A nanobody against a BolA family protein

The starting design is a nanobody of 123 residues that sits against the strands of a BolA family transcriptional regulator from Gammaproteobacteria. All structures and binding outcomes described here are computed predictions, and none comes from an assay.

Target sequence: MTKDQIRDLIQAGLPNAQVDVRGDDGQHFEAVVICPDFAGKMPIAQHRMVYATLGDKMGRDIHALQLTTRAAP

Starting nanobody, numbered sequentially along its chain: QVQLVESGGGLVQAGGSLRLSCAASESTLSDYVVGWFRQAPGPEREFVATIFWDGSITYYRNSVKGRFTISRDNAKNTVYLQMNNMKPEDTAVYYCAADRRAGFGEPEDYKYWGQGTQVTVSS

Predicted complex (target, then binder):
Amino acid sequence: MTKDQIRDLIQAGLPNAQVDVRGDDGQHFEAVVICPDFAGKMPIAQHRMVYATLGDKMGRDIHALQLTTRAAP
Amino acid sequence: QVQLVESGGGLVQAGGSLRLSCAASESTLSDYVVGWFRQAPGPEREFVATIFWDGSITYYRNSVKGRFTISRDNAKNTVYLQMNNMKPEDTAVYYCAADRRAGFGEPEDYKYWGQGTQVTVSS
């Protein structure tokens, strides 16, 4: 998968989010997801919401994904 | 190692515009989150704007929102700050800063800093 495909999947599953993805080697990705829907949630719950947008592609088509999540900038 | 050089500072009349540039040597800026900060006479550097890796995330200090635009051209390895409708309160030394990690509006989020460029807005 490409970084743009990952960004688009996350954005589709979290319409209120701002998403940017880095992954110049096509194997190790980092994503920043800023979403008001994260407010009041622990970081592990926020990450689970992001992983849910990727479904089974996480682990199958996405080898490594490092997440940073925030409710606001 | 990242070395950042700001340019484009100077004197401008109130209501005018300037565009600042932040260029890197020896490193590819597309791997970095880049922020602009400013320091007027006083103790702290003030957050202005941040842009993430491909430019999909930007955010601004409230007082500059709608007047300033941060952008990046990764092919030219340069980040820009377009400053429109400038006010005397915008007078400061402007710094670009960069970090590989997701950095936000805190100066502590950024490892690498430029030397600064003076911006002066006269009334």

The binder's CDR2 loop makes most of the contact. Its backbone hydrogen-bonds to target Asp20, while Phe52, Trp53 and Ile57 gather around target Val32. In CDR1, Asp31 lies by target Arg22 and Asp24, and in CDR3, Ala102 and Phe104 rest near target Thr68. Each candidate is made from, and compared with, the best design so far, called the incumbent.

The first candidate is D54I/S56T. Binder Asp54 forms a salt bridge with target Arg7 but lies near the like charges of Asp4 and Asp20, and binder Ser56 rests on that same Asp20. Predicted binding is stronger than the starting design's, and both substitutions are kept. Ile54 packs on target Lys3 and Arg7, Thr56 hydrogen-bonds to target Asp20 and the Val19 backbone, and Ile57 gains a backbone bond to Asp20. Less repulsion and added hydrogen bonding probably outweigh the lost salt bridge, though the credit cannot be divided.

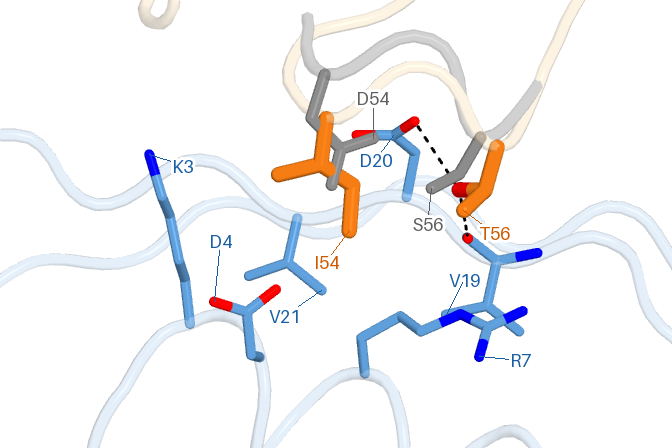
D54I/S56T near target Lys3, Asp4, Arg7, Val19 and Asp20, with old side chains in gray, new ones in orange and target residues in blue. Dashes in these pictures mark polar contacts in a single prediction; the text counts only contacts that most of the models share.

In S30N/F52L/Y59R, the binder's Ser30 grazes target Lys3, its Phe52 lies on Asp20 and Val32, and its Tyr59 on Ile34 and Pro73. This candidate is expected to attach less firmly and is set aside. Asn30 finds no steady partner, Leu52 keeps the old contacts with a smaller side chain, and Arg59 approaches target Arg70. Repulsion between the arginines is one plausible cost.

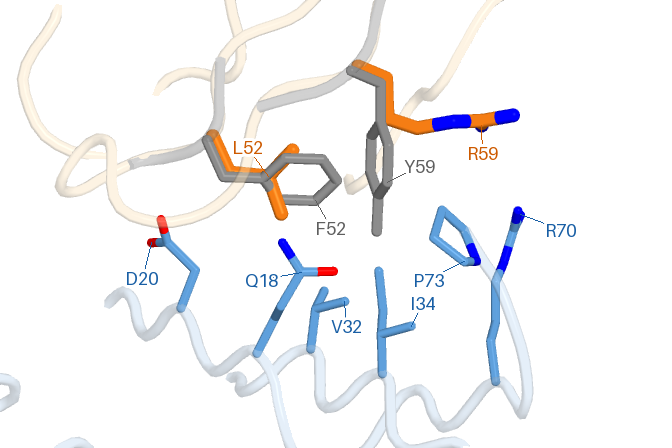
F52L/Y59R near target Asp20, Val32, Ile34, Arg70 and Pro73.

F52H changes only the binder ring that covers target Asp20 and Val32. Modelled association deteriorates sharply, and no reliable pose emerges. Histidine is smaller and more polar than phenylalanine, so it probably makes a poor cover for the valine.

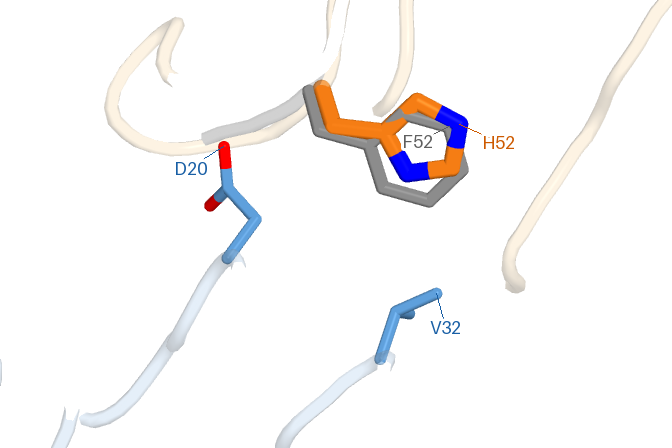
F52H near target Asp20 and Val32.

Next the binder is altered by I57N/R100K. Its Ile57 spans target Gln18, Val19, Asp20, Val32 and Ile34, while its Arg100 makes a backbone bond to target Arg22 and a salt bridge with Asp24. The predicted grip is greatly loosened, leaving the placement uncertain. Lysine preserves the charge, so suspicion falls more on the polar asparagine in a largely nonpolar site, although neither is tested alone.

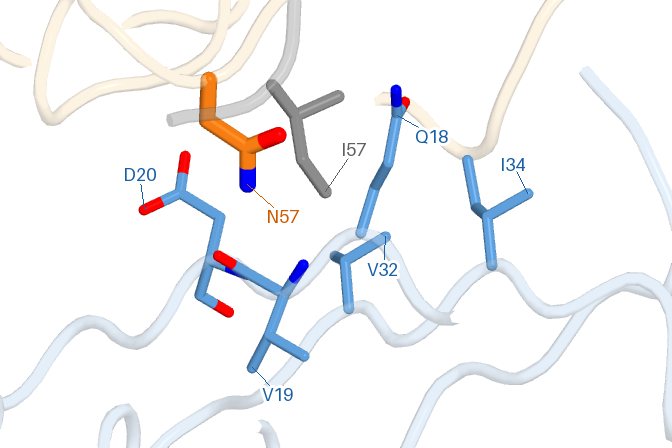
I57N near target Gln18, Val19, Asp20, Val32 and Ile34.

I54V/A102N replaces binder Ile54, packed on target Lys3 and Arg7, and Ala102, lightly touching target Glu30, Val32 and Thr68. Computed binding is weaker than the incumbent's. Val54 loses the helix contacts and Asn102 has no steady partner. Binder Arg101 gains a salt bridge with target Glu30, but Thr56, Ile57 and Arg100 lose backbone bonds to the target. Valine may be too short, or asparagine may displace the loops.

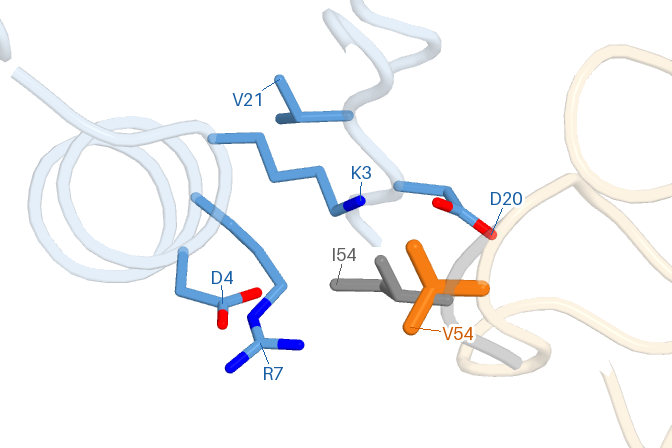
I54V near target Lys3, Asp4, Arg7, Asp20 and Val21.

T58I concerns a binder residue that only brushes target Gln18. Carrying it, the binder is predicted to attach more firmly, and this candidate becomes the incumbent. Ile58 has no steady target contact, while binder Ile54 gains target Asp4 and binder Ile57 loses Ile34. The contacts do not explain the gain, which may come from a shift in how CDR2 sits.

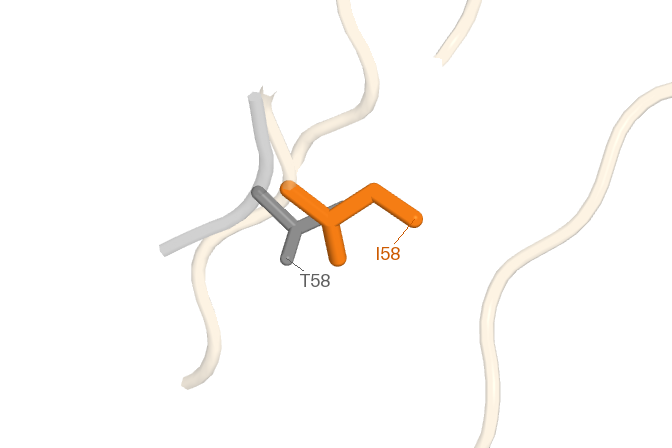
T58I, with no target residue close enough to be drawn.

I54N/I57N/F104Q replaces binder Ile54, against the target helix and Val21; Ile57, along the target strand around Val19; and Phe104, on target Ile34 and Arg70. Predicted association falls steeply, and the model settles on no dependable complex. Turning so much nonpolar surface into amides probably costs packing, but no single position can be blamed.

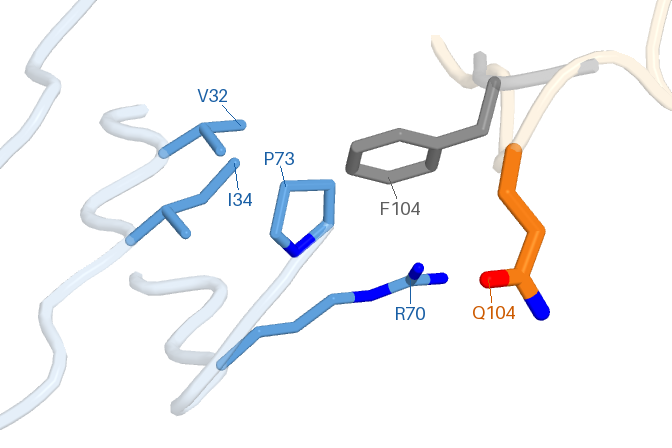
F104Q, laid onto the earlier design's pose, near target Val32, Ile34, Arg70 and Pro73.

The binder is next altered by I54Q alone, where isoleucine packs on target Lys3, Asp4, Arg7 and Val21. Its computed grip is about unchanged, and the incumbent stays. Gln54 keeps the backbone bond to target Asp20 and adds hydrogen bonds to Asp4 and the Val21 backbone. The position apparently accepts a neutral side chain of sufficient reach, with polar bonds able to stand in for packing.

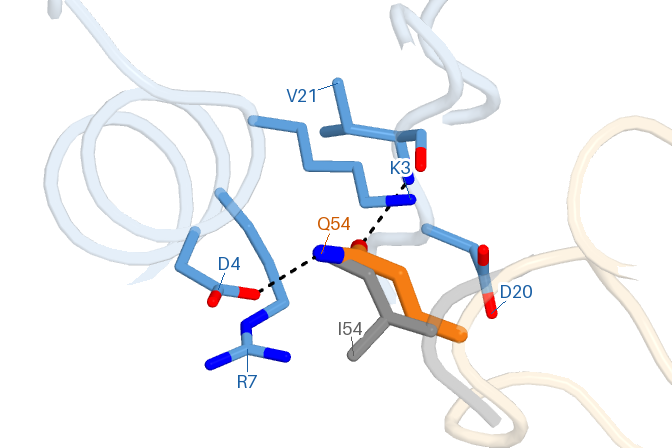
I54Q near target Lys3, Asp4, Arg7, Asp20 and Val21.

In D31L/F104Y, binder Asp31 lies against the like-charged target Asp24, and binder Phe104 on target Ile34 and Arg70. Predicted binding is weaker than the incumbent's. Leu31 packs on target Arg22 and Asp24, with a backbone bond to the former, while Tyr104 trades Ile34 for Pro73. Binder Ile54 also loses target Asp4 and Val21, suggesting that any local gain comes at a cost to CDR2.

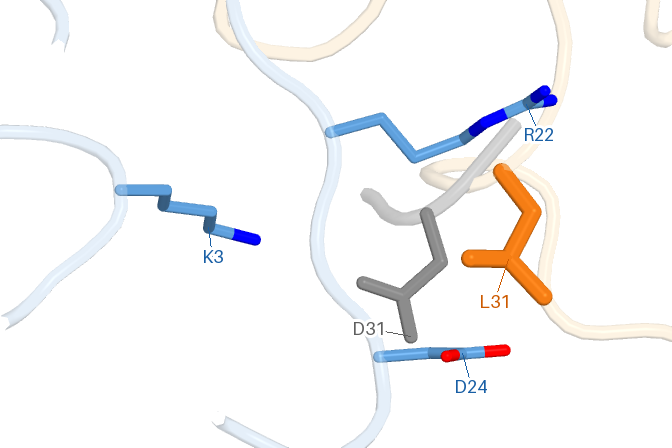
D31L near target Lys3, Arg22 and Asp24.

S30G/G55Y/I57F changes binder Ser30, in faint contact with target Lys3; Gly55, backbone-bonded to target Asp20; and Ile57, packed on the same strand and on Val32. The candidate is expected to attach far less firmly and has no trustworthy pose. The new rings may crowd the strand, and the CDR2 turn may need the backbone freedom of glycine.

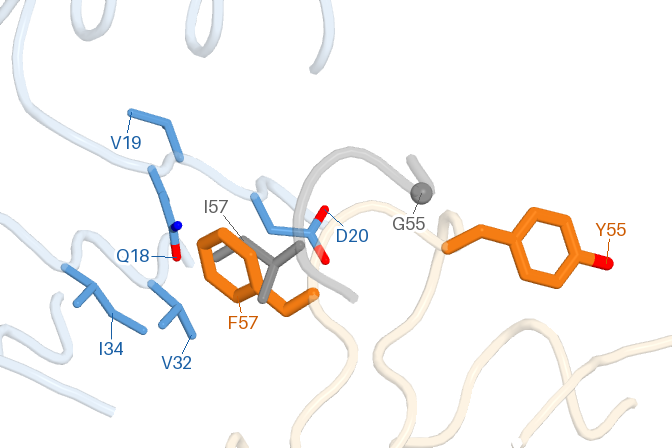
I57F/G55Y near target Gln18, Val19, Asp20, Val32 and Ile34.

W53V/I54F/R101K involves binder Trp53, spread over target Asp20, Val21, Arg22, Glu30 and Val32; Ile54, beside the target helix; and Arg101, which has no steady contact. Modelled association worsens greatly, with no clear placement. Valine cannot cover the area of an indole ring, a likely cost, though the bulk of Phe54 may contribute.

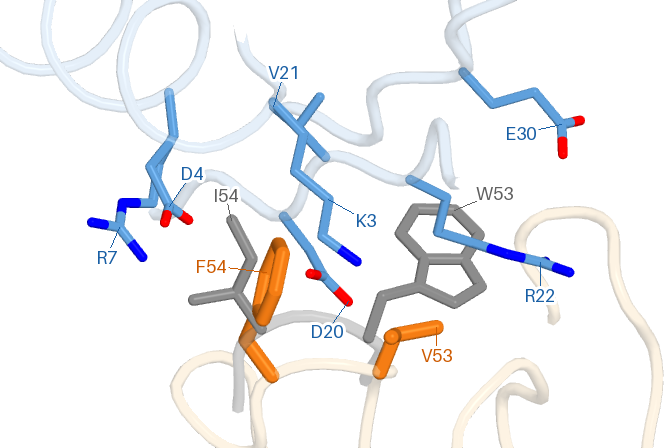
I54F/W53V near target Lys3, Arg7, Asp20, Val21, Arg22 and Glu30.

With G55S/T56W/F104W, the binder gives up Gly55 and Thr56, both hydrogen-bonded to target Asp20, and Phe104, which lies on target Ile34 and Arg70. Its predicted grip is much looser, and the pose is unresolved. Tryptophan lacks the small hydroxyl that threonine offers the strand, and the other substitutions may add strain or crowding.

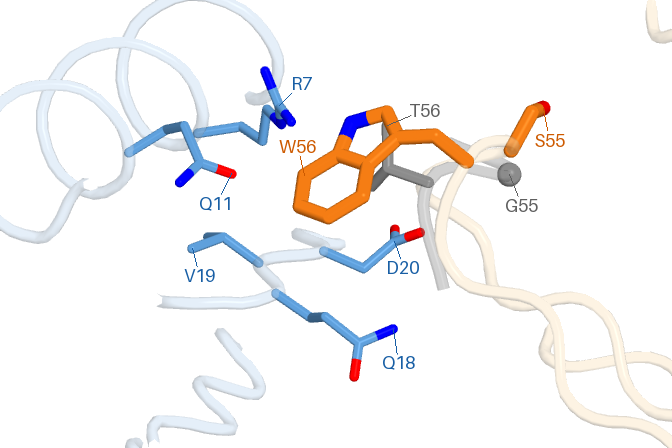
T56W/G55S, laid onto the earlier design's pose, near target Arg7, Gln11, Gln18, Val19 and Asp20.

I54D/I57F replaces the binder isoleucines that pack on the target helix and along the strand bearing Asp20. Computed binding is far weaker than the incumbent's, without a credible pose. Asp54 would return a negative charge to the neighborhood of target Asp4 and Asp20. Since the starting design has a pose with that aspartate, the ring at binder position 57 probably shares the responsibility.

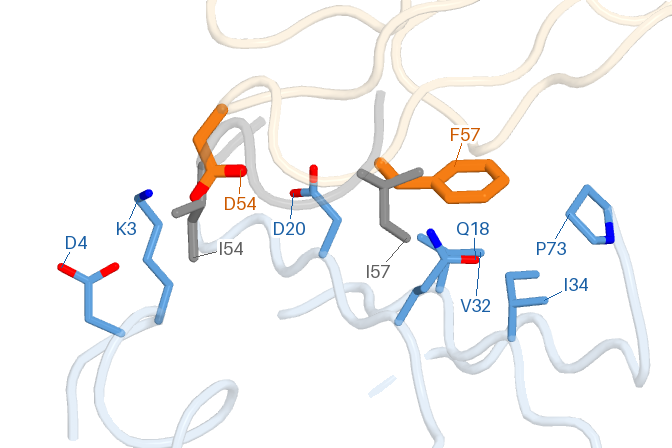
I57F/I54D near target Lys3, Asp4, Gln18, Asp20, Val32 and Ile34.

D31E lengthens the binder acid resting on target Asp24 by one methylene. The binder is predicted to attach more firmly, and the substitution is carried forward. Glu31 forms a salt bridge with target Arg22 and hydrogen-bonds to the backbone of Gly23 and Asp24. The like charge of Asp24 is still nearby, but the extra reach seems to bring partners that more than compensate.

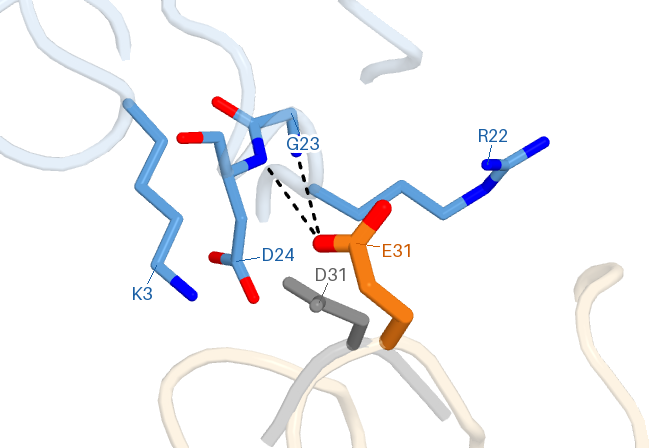
D31E near target Lys3, Arg22, Gly23 and Asp24.

D109E lengthens an acid in the binder's CDR3 that has no steady target contact. Predicted association holds about level, and the incumbent stays. Glu109 also finds no partner, so the added length probably has nothing to act on.

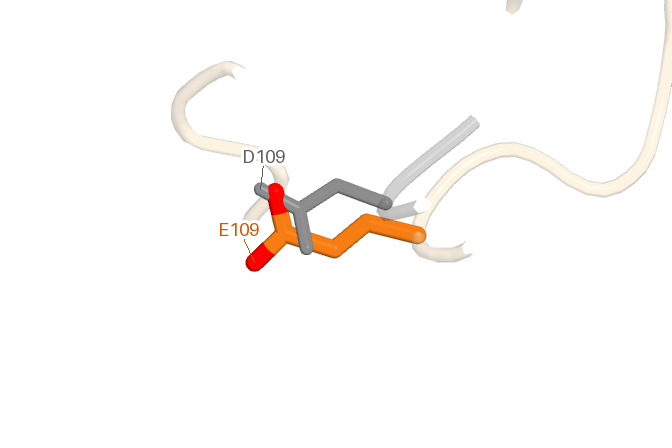
D109E, with no target residue near enough to be shown.

The binder is then altered by W53L, at the residue covering target Asp20 to Arg22, Glu30 and Val32. Its modelled grip is drastically loosened, and no convincing pose remains. This substitution stands alone, and it suggests that nonpolar character is insufficient here without the broad, flat face of tryptophan.

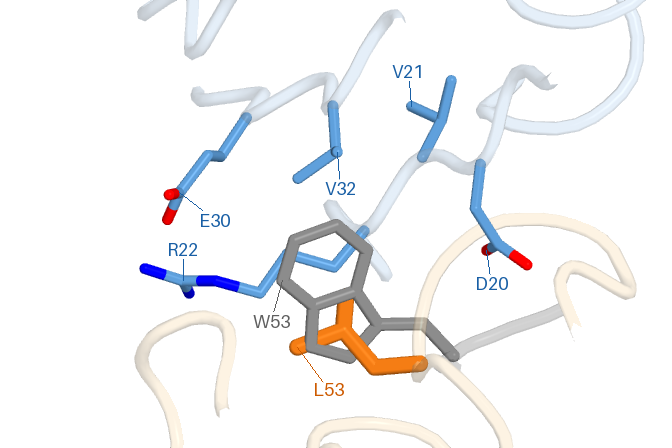
W53L, laid onto the earlier design's pose, near target Asp20, Val21, Arg22, Glu30 and Val32.

In Y59Q/D99E/G103A, binder Tyr59 packs on target Ile34 and Pro73, while binder Asp99 and Gly103 have no steady contacts. Predicted binding is stronger than the incumbent's, and all three are kept. Gln59 only skims its old partners, and Glu99 and Ala103 make no lasting contact. Binder Glu31 and Arg100 now pack on target Arg22, and Ile57 regains target Ile34 as Phe104 leaves it. The loops may be seated better, but the contacts single out no cause.

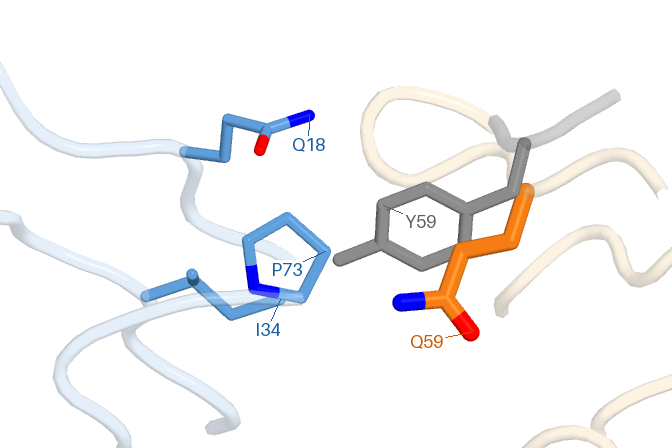
Y59Q near target Gln18, Ile34 and Pro73.

E31W/F52L/R101K changes binder Glu31, bonded to target Arg22, Gly23 and Asp24; Phe52, on target Asp20 and Val32; and Arg101, grazing target Glu30 and Gln66. The candidate is expected to attach far less firmly. Trp31 only packs on target Asp24, Leu52 keeps the old contacts, and Lys101 still grazes Glu30. Binder Arg100 gains a salt bridge with Asp24, while Ser30 loses its hydrogen bond there. Losing the glutamate's polar network is a likely cost, perhaps compounded by the smaller leucine.

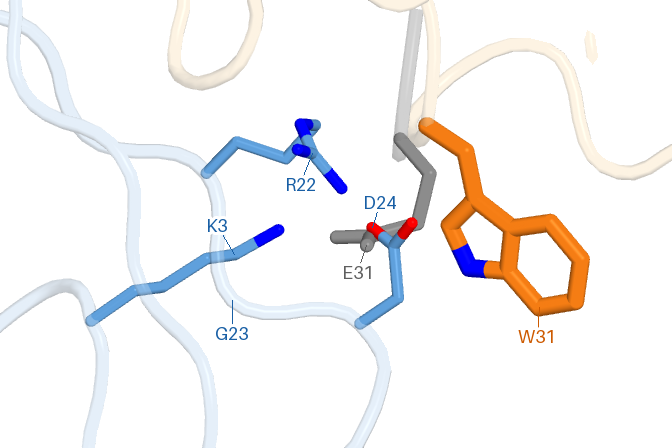
E31W near target Lys3, Arg22, Gly23 and Asp24.

The best design overall carries D31E/D54I/S56T/T58I/Y59Q/D99E/G103A. Its predicted binding is far stronger than the starting design's, and its interface is modelled with confidence.

Final sequence: QVQLVESGGGLVQAGGSLRLSCAASESTLSEYVVGWFRQAPGPEREFVATIFWIGTIIQYRNSVKGRFTISRDNAKNTVYLQMNNMKPEDTAVYYCAAERRAAFGEPEDYKYWGQGTQVTVSS

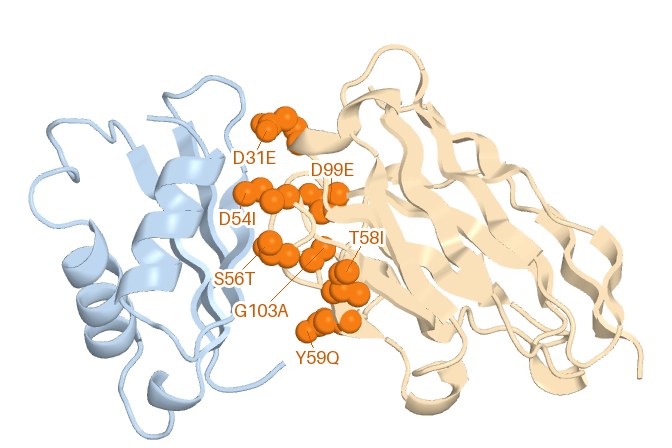
The whole final complex, with the target in pale blue, the binder in pale orange and side chains that differ from the start as orange spheres.

Against this target, the predictions favor a CDR2 backbone that hydrogen-bonds to target Asp20, with binder Phe52, Trp53 and Ile57 packed around target Val32. They favor a neutral isoleucine or glutamine at binder position 54, then glycine and threonine, and a glutamate at 31 that reaches target Arg22 and the loop beyond it. Binder Arg100, Ala102 and Phe104 complete the interface at target Arg22, Thr68 and Arg70. The clearest things to avoid are histidine at binder position 52 and a smaller aliphatic residue at 53. On evidence from combined substitutions only, the predictions also disfavor an acid at 54, large rings at 55 to 57, asparagine at 57, arginine at 59 and nonpolar replacements at 31.